The starting design was an antibody Fv that sat over a loop of its target, a DUF6233 domain-containing protein from Streptomyces, with both VH and VL taking part. Every structure and binding effect described here came from computation, and none was measured.

The target sequence was: MPPPEWLIERGLDRSSLVAVHTGDCWDPGKRQMPATREQARDAIRQQVPACSKCRPDTRLGLLE

The starting design was: VH: QITLKESGPTLVKPTQTLTLTCTFSGFSMSDDEVIVSWIRQPPGKALEWLALINWLDVRRNNPSLKSRLTVTKDTSKNQVVLTMTNMDPVDTATYYCARSYGSTAFDYWGQGTLVTVSS VL: DIQMTQSPSSLSTSVGDRVTITCRASQGISNYLAWYQQKPGKAPKLLIYEASTLQSGVASRFSGSGSGTDFTFTISSLQPEDVATYFCQQSLSESLTFGQGTKLEIK

Co-folded model of the target and the binder:
């Protein structure tokens, strides 16, 4: 199975979004779910934090 | 009780491949947020991080040594294995495995194993 | 790579004195900074993680502060058993790096 290109970290309620990560993030936290490029972009546009370690905002071409 | 222990050869000749095994207990590589790293320390010198592998099988190597290093895990055996090719006398160091959990600081370390590279 | 520079490289002081060691990162690392103690022939021991959080089981005389590029490690009252080398370590980058160390001795 190929790894996802993106991950979204969810909160304890599993519905709130905590962070966006690249699929190869070395520290993607808990409760991550696979995400498409557009889901990752949409999450960052909606102010979900971009992981400072793997910088998905940079890889997606979205600057803060 | 969390423990880690490094095992492998203590004397290696130049150009040979070093294989070190980290065997641990008290945690599993299937546990979320677990990262195991290899770190070395030449005698009297600073620590140098070598490689990591996390619970999702994401792997990273120190870029200065990238092509020489391979890190793998065997979750069922509680083992992480480091392979380092083309050993040289400058690679003489104590080699540690260490884990991080929840944070990216290393909260548990093995005792270390001295690897000497000489003819 | 993110370079970590410690100051001073060595320090000799008296039991009961306040000890301060600094660590500077070559770029901002937020609070992804840990401090370790290492005694001769032993593996490092984690003291502080996330710049200021004391690891469980570590004496309260140890503390850390800072964020961004400048970090400080403090021993409020030096004890004889604190003779060791102290290292900082950043974990913002996947290429983790350590400071060169500060050797602490008692006069």
């Amino acid at each position: 199975m190929p790894p996802p290109e993106w991950l979204i970290e969810r909160g304890l309620d599993r519905s709130s979004l905590v962070a966006v990560h690249t699929g190869d993030c070395w520290d993607p936290g808990k409760r991550q779910m696979p995400a498409t490029r557009e889901q990752a972009r949409d999450a960052i546009r909606q102010q979900v934090p971009a992981c400072s370690k793997c910088r998905p905002d940079t890889r997606l071409g979205l600057l803060e | 009780q969390i423990t880690l222990k490094e095992s492998g050869p203590t004397l290696v000749k130049p150009t040979q491949t070093l294989t070190l095994t980290c065997t641990f207990s008290g945690f599993s590589m299937s546990d979320d947020e677990v990262i195991v790293s290899w770190i070395r320390q030449p005698p009297g010198k600073a620590l140098e991080w070598l490689a990591l592998i996390n619970w999702l099988d994401v792997r990273r190597n120190n870029p200065s040594l990238k092509s020489r290093l391979t890190v793998t895990k065997d979750t069922s055996k509680n083992q992480v294995v480091l392979t380092m090719t083309n050993m040289d006398p400058v690679d003489t160091a104590t080699y540690y495995c260490a884990r991080s959990y929840g944070s990216t600081a290393f909260d548990y370390w093995g005792q270390g194993t001295l690897v000497t590279v000489s003819s | 790579d993110i370079q970590m520079t410690q100051s001073p490289s060595s320090l000799s002081t008296s039991v009961g004195d306040r000890v301060t060691i600094t660590c500077r990162a070559s770029q901002g690392i937020s609070n992804y900074l840990a401090w370790y103690q290492q005694k001769p022939g032993k593996a490092p021991k984690l003291l502080i993680y996330e710049a200021s959080t004391l690891q469980s089981g570590v004496a309260s005389r140890f503390s850390g502060s800072g964020s961004g590029t400048d970090f400080t490690f403090t021993i409020s009252s030096l004890q004889p058993e604190d003779v060791a080398t102290y290292f900082c370590q950043q974990s913002l980058s996947e290429s983790l790096t350590f400071g060169q160390g500060t050797k602490l001795e008692i006069k």

Residues are numbered sequentially along each chain, without an antibody numbering scheme. At the centre lay target W26, surrounded by VH I35, L52, V58 and T104 and VL E94 and L96, while VH N54 hydrogen-bonded to its backbone. Salt bridges joined VH E33 to target K30 and VH R60 to target D24. On a neighbouring loop, target S52 and K53 met VL Y32 and L92. This design served as the initial running best.

The first mutant combined VH L56->T with VL S93->W and was predicted to be severely damaging. The leucine had only grazed target P28 and Q32, and the serine had grazed target W26. The mutant could not be placed reliably on the target. A bulky indole may have crowded the site, but either swap could have been responsible.

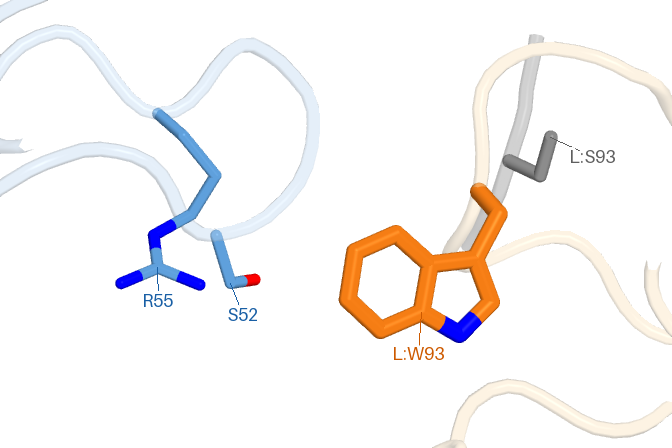
VL S93->W is overlaid on the earlier design's pose, with the old side chain gray, the new one orange, and target S52 and R55 blue. In every panel, a dashed line is a polar contact in that particular model; the text follows the consensus of the predictions, so the two can differ.

VH T104->E underperformed in silico. The threonine had rested against target W26 and D27, and with glutamate there was no dependable model of the complex. A plausible reading is that a new carboxylate was unwelcome beside the negative charge of target D27.

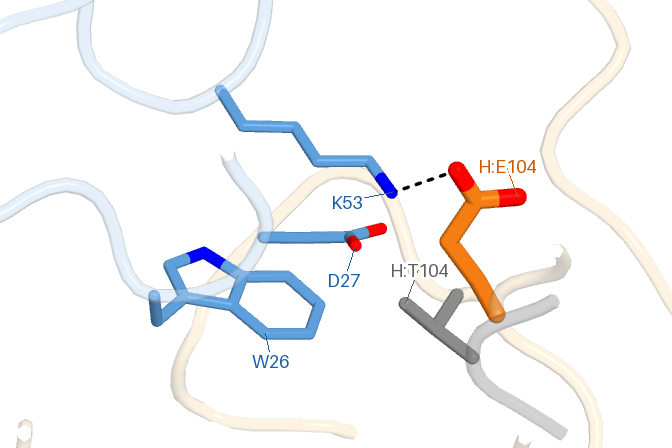
VH T104->E is shown with target W26, D27 and K53.

For VH L52->I together with VL E94->R, the predicted effect was strongly negative. Both original residues had lined the space around target W26, and the mutant's placement was uncertain. Moving a branch point and reversing a charge could each disturb such a lining, and the pairing left their shares unknown.

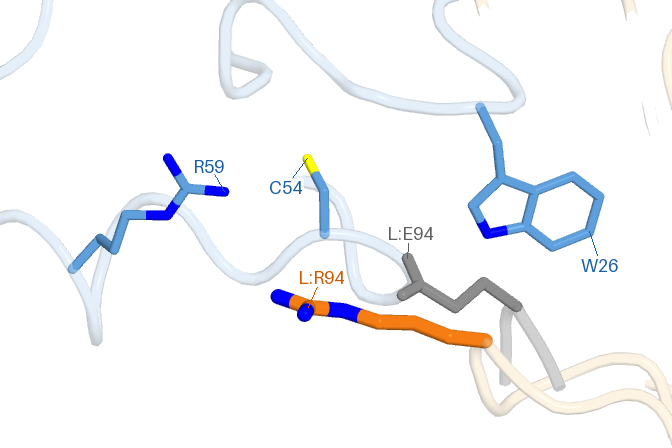
VL E94->R is laid onto the earlier design's pose, with target W26, C54 and R59.

VL S91->N was predicted to be tolerated, with no clear change. The serine had made only marginal contact with target W26 and K53, whereas the asparagine formed a backbone hydrogen bond with K53. That bond brought no evident benefit, and the starting design remained the running best.

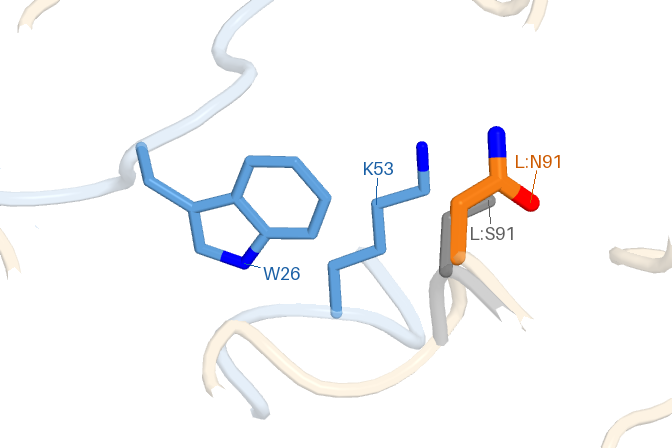
VL S91->N appears beside target W26 and K53.

VH E33->G was predicted to be advantageous and became the running best. The glutamate had lain against target K30 and formed a salt bridge with it, while glycine hardly reached that lysine. Next door, however, VH D32 now settled against target K30 and hydrogen-bonded to target Q32 and the backbone of R31. Glycine's small size and flexibility probably let CDR-H1 fit in a way that outweighed the salt bridge.

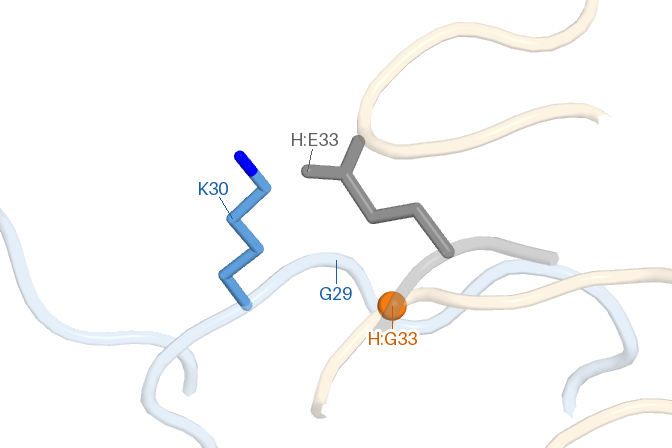
VH E33->G is shown with target G29 and K30.

On that background, VL S91->H was neutral in silico and was not kept. Histidine, like serine, only skimmed target W26 and K53. A hydrogen bond that the running best made from VH T104 to target K53 disappeared at no apparent cost.

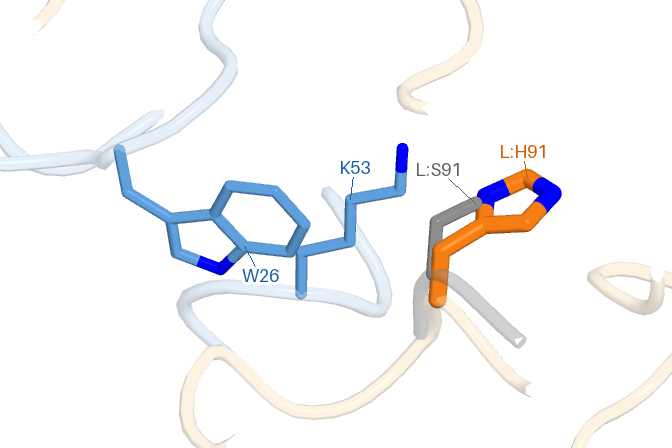
VL S91->H is drawn with target W26 and K53.

The mutant pairing VL S30->I with VL S91->N outperformed the running best in silico, and both swaps were carried forward. VL S30 had lacked a steady partner, and the isoleucine just reached target S52. The asparagine again made its backbone hydrogen bond with target K53, while VH T104 lost its contacts with target W26, D27 and K53. Since the asparagine alone had been neutral in the starting design, the isoleucine or the combination may have mattered. The contacts offer no clear explanation.

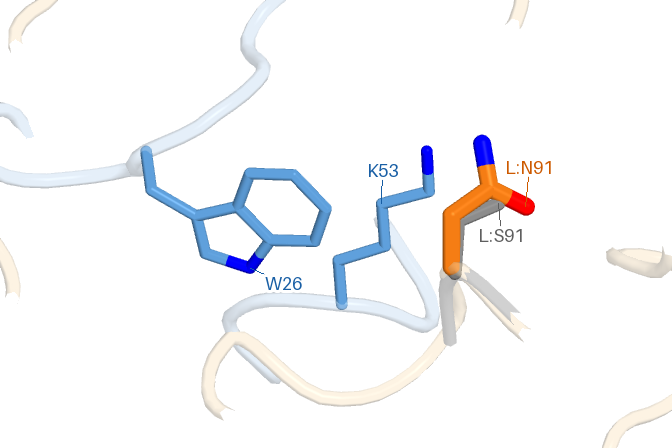
VL S91->N is shown in this paired mutant with target W26 and K53.

VH W55->N was predicted to stabilize the complex and joined the running best. The tryptophan, in CDR-H2, had leaned on target P28 and G29; the asparagine instead hydrogen-bonded to target Q32. CDR-H1 adjusted too. VH D32 moved its hydrogen bond from the backbone of target R31 to that of Q32 and nestled against that glutamine, and VH G33 formed a main-chain hydrogen bond with target G29. A small amide seems to have suited this polar edge while leaving room for the neighbouring loop.

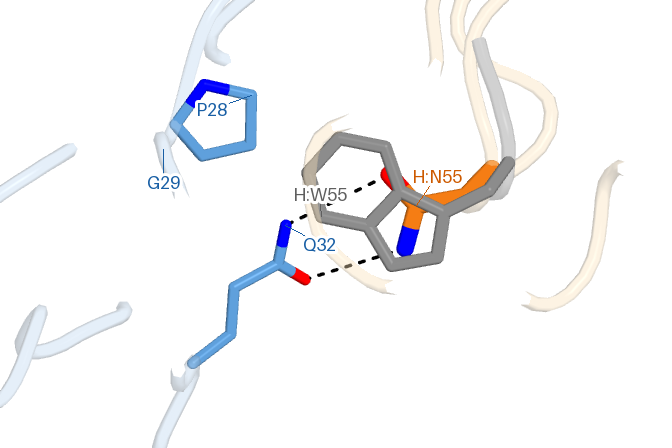
VH W55->N appears with target P28, G29 and Q32.

VH R60->S with VH Y101->H was predicted to destabilize the complex greatly. The arginine had hydrogen-bonded to the backbone of target D24, and serine found no lasting contact. Histidine lay against target K30 much as tyrosine had, and the bond from VH N55 to target Q32 was lost. These changes cast more suspicion on the arginine swap, without clearing the histidine.

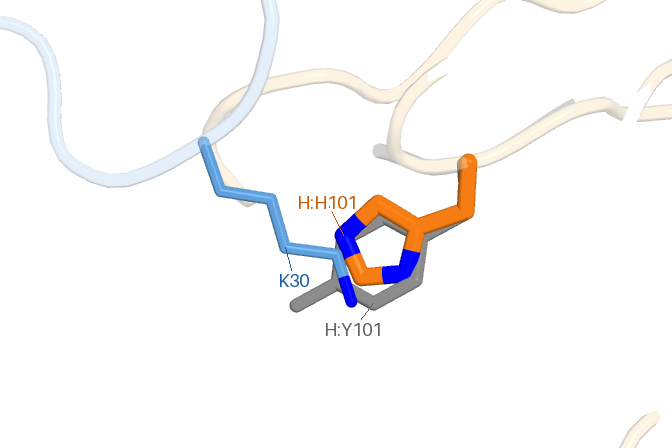
VH Y101->H is shown beside target K30.

The single swap VH R60->E also had a strongly negative predicted effect. Glutamate only brushed target D24 and W26, and the hydrogen bond to the D24 backbone was gone. Farther away, VH N55 let go of target Q32, and VH D32 shifted back from the backbone of target Q32 to that of R31. This position appears to need a long hydrogen-bond donor compatible with the nearby aspartate: serine would be too short, and glutamate would bring a repelling charge.

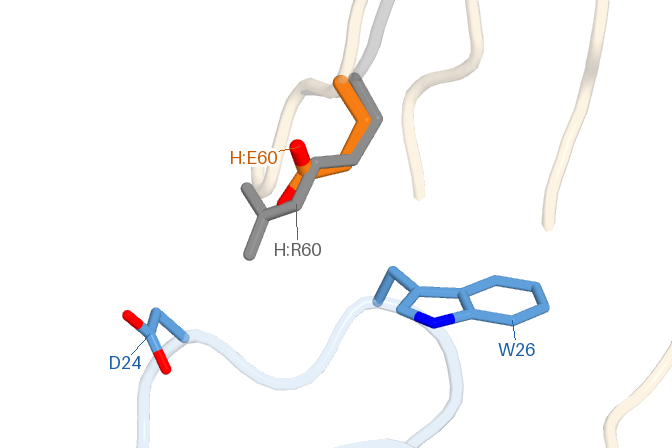
VH R60->E is drawn with target D24 and W26.

Combining VH G33->D with VH V58->K was predicted to be highly damaging. The glycine had bonded to target G29 through its main chain, and the valine had sat against target D24 and W26. No trustworthy arrangement emerged for the mutant. Aspartate may have spoiled the close approach of CDR-H1, or lysine may have fitted poorly where a compact hydrophobic group had been.

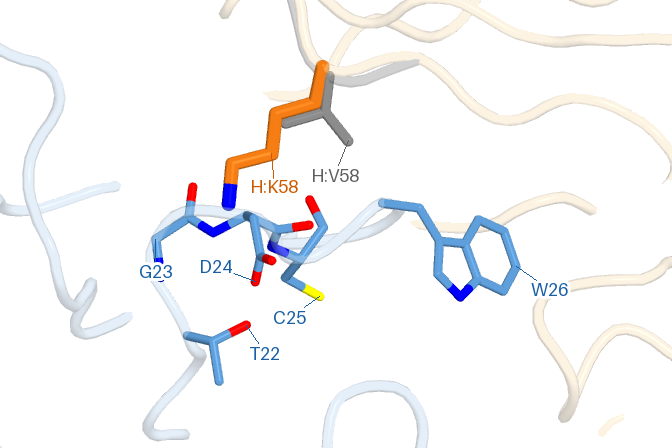
VH V58->K is overlaid on the earlier design's pose, with target T22, G23, D24, C25 and W26.

VH S103->N was predicted to be tolerated, leaving the running best unchanged. The serine, in CDR-H3, had hydrogen-bonded to target D27, whereas the asparagine had no consistent partner. That bond therefore seemed dispensable.

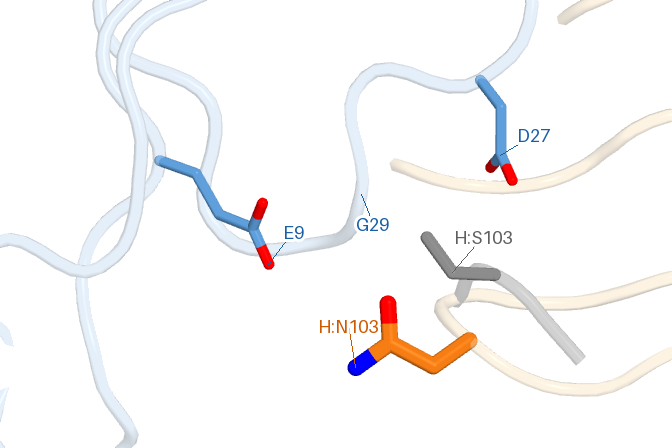
VH S103->N is shown with target E9, D27 and G29.

The mutant carrying VH L56->F and VL E94->W underperformed in silico. Phenylalanine pressed against target L7, P28 and Q32, which leucine had only approached, and tryptophan stayed against target W26 as glutamate had. Meanwhile, VH N55 lost its bond to target Q32, and VH D32 gave up its packing and backbone bond there, turning to the backbone of target R31. The added bulk may have displaced more useful polar contacts, although neither swap was tested alone.

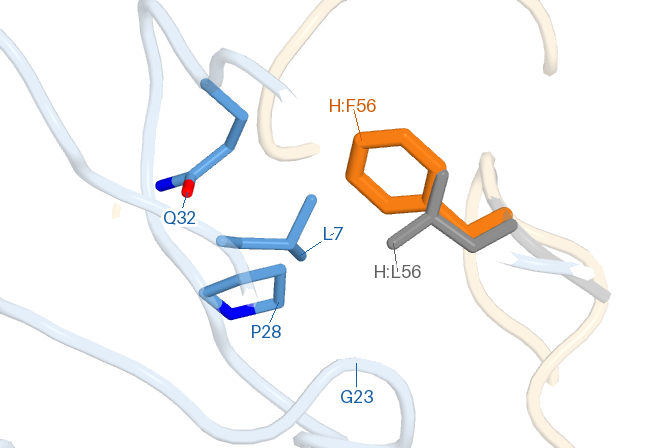
VH L56->F appears with target L7, G23, P28 and Q32.

VL N91->T made essentially no predicted difference and was not adopted. Threonine retained the backbone hydrogen bond with target K53, suggesting that this contact did not require an amide side chain.

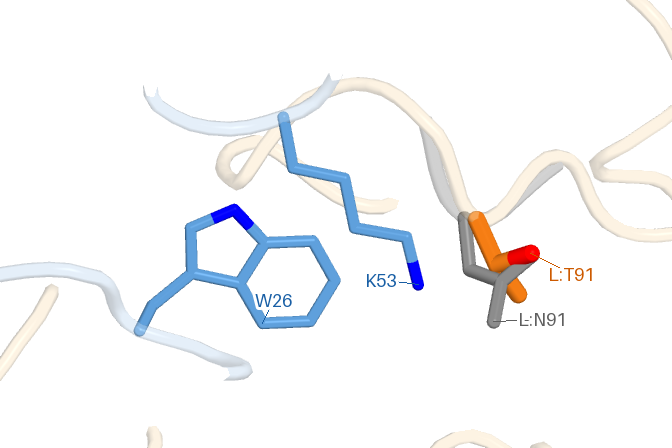
VL N91->T is drawn with target W26 and K53.

VL N91->Q likewise came out level with the running best in silico, so asparagine stayed. The longer glutamine preserved the backbone bond with target K53, and VH R60 regained the salt bridge to target D24 seen in the starting design. Recovering that charge pair brought no clear advantage.

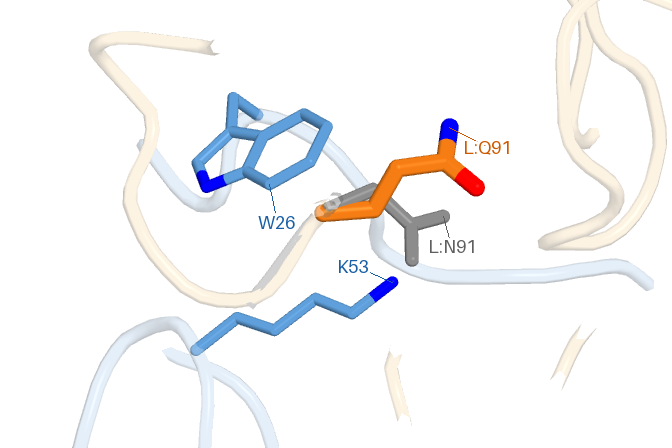
VL N91->Q is shown beside target W26 and K53.

For VH N55->V with VH G102->S, the predicted effect was negative. Valine could not replace the asparagine's hydrogen bond to target Q32 and made no steady contact. Serine lightly touched target G29 and K30, as glycine had, and also D27. VH D32 lost its packing and backbone bond at target Q32, and VH G33 lost its bond to target G29. New links from VH D32, R60 and Y101 to target R31, D24 and K30, respectively, did not make up the difference. Disruption around target Q32 is a likely cause, though it cannot be assigned to one swap.

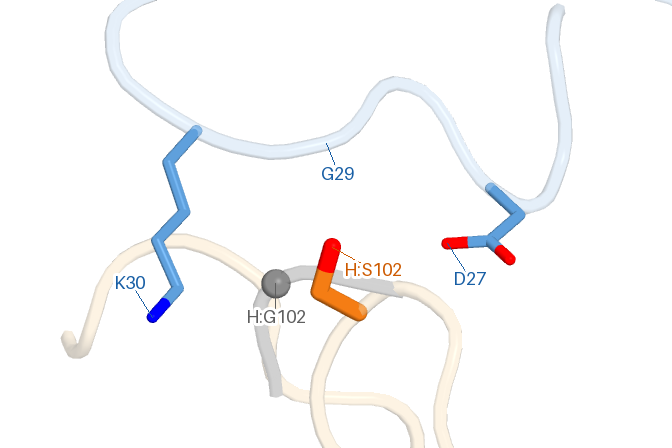
VH G102->S appears with target D27, G29 and K30.

The best design in the series thus carried VH E33->G, VH W55->N, VL S30->I and VL S91->N. It outperformed the start by a wide margin in silico, and its interface was modelled with confidence.

Its sequence was: VH: QITLKESGPTLVKPTQTLTLTCTFSGFSMSDDGVIVSWIRQPPGKALEWLALINNLDVRRNNPSLKSRLTVTKDTSKNQVVLTMTNMDPVDTATYYCARSYGSTAFDYWGQGTLVTVSS VL: DIQMTQSPSSLSTSVGDRVTITCRASQGIINYLAWYQQKPGKAPKLLIYEASTLQSGVASRFSGSGSGTDFTFTISSLQPEDVATYFCQQNLSESLTFGQGTKLEIK

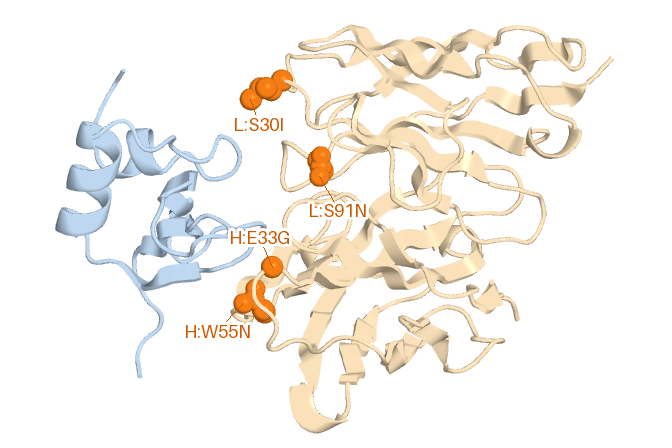
The whole final complex is shown with the target pale blue, the binder pale orange, and the side chains that differ from the start as orange spheres.

So what did this target want from a binder? The predictions favored a largely hydrophobic cradle for target W26, built from VH I35, L52 and V58 and VL L96, with VL E94 alongside. Around it, they favored hydrogen bonds to the target's backbone: from the long, positive VH R60 to D24, and from the amide of VH N54 to C25 and W26. Along target G29 to Q32, they preferred glycine at VH 33 and a small polar asparagine at VH 55, with VH D32 engaging target K30 and Q32. VH Y101 lay against target K30, VL Y32 against target K53, and VL L92 against target S52 and K53. VL 91 accepted several polar side chains and VH 103 accepted asparagine, while isoleucine at VL 30 was favored as part of a pair.

The predictions argued against acidic side chains at VH 60 and VH 104, each near a target aspartate, and against keeping glutamate at VH 33 for its salt bridge. Less certainly, because those swaps came in pairs, they also disfavored added bulk or positive charge in the cradle around target W26, and changes that traded the hydrogen bonds at target Q32 for more hydrophobic contact.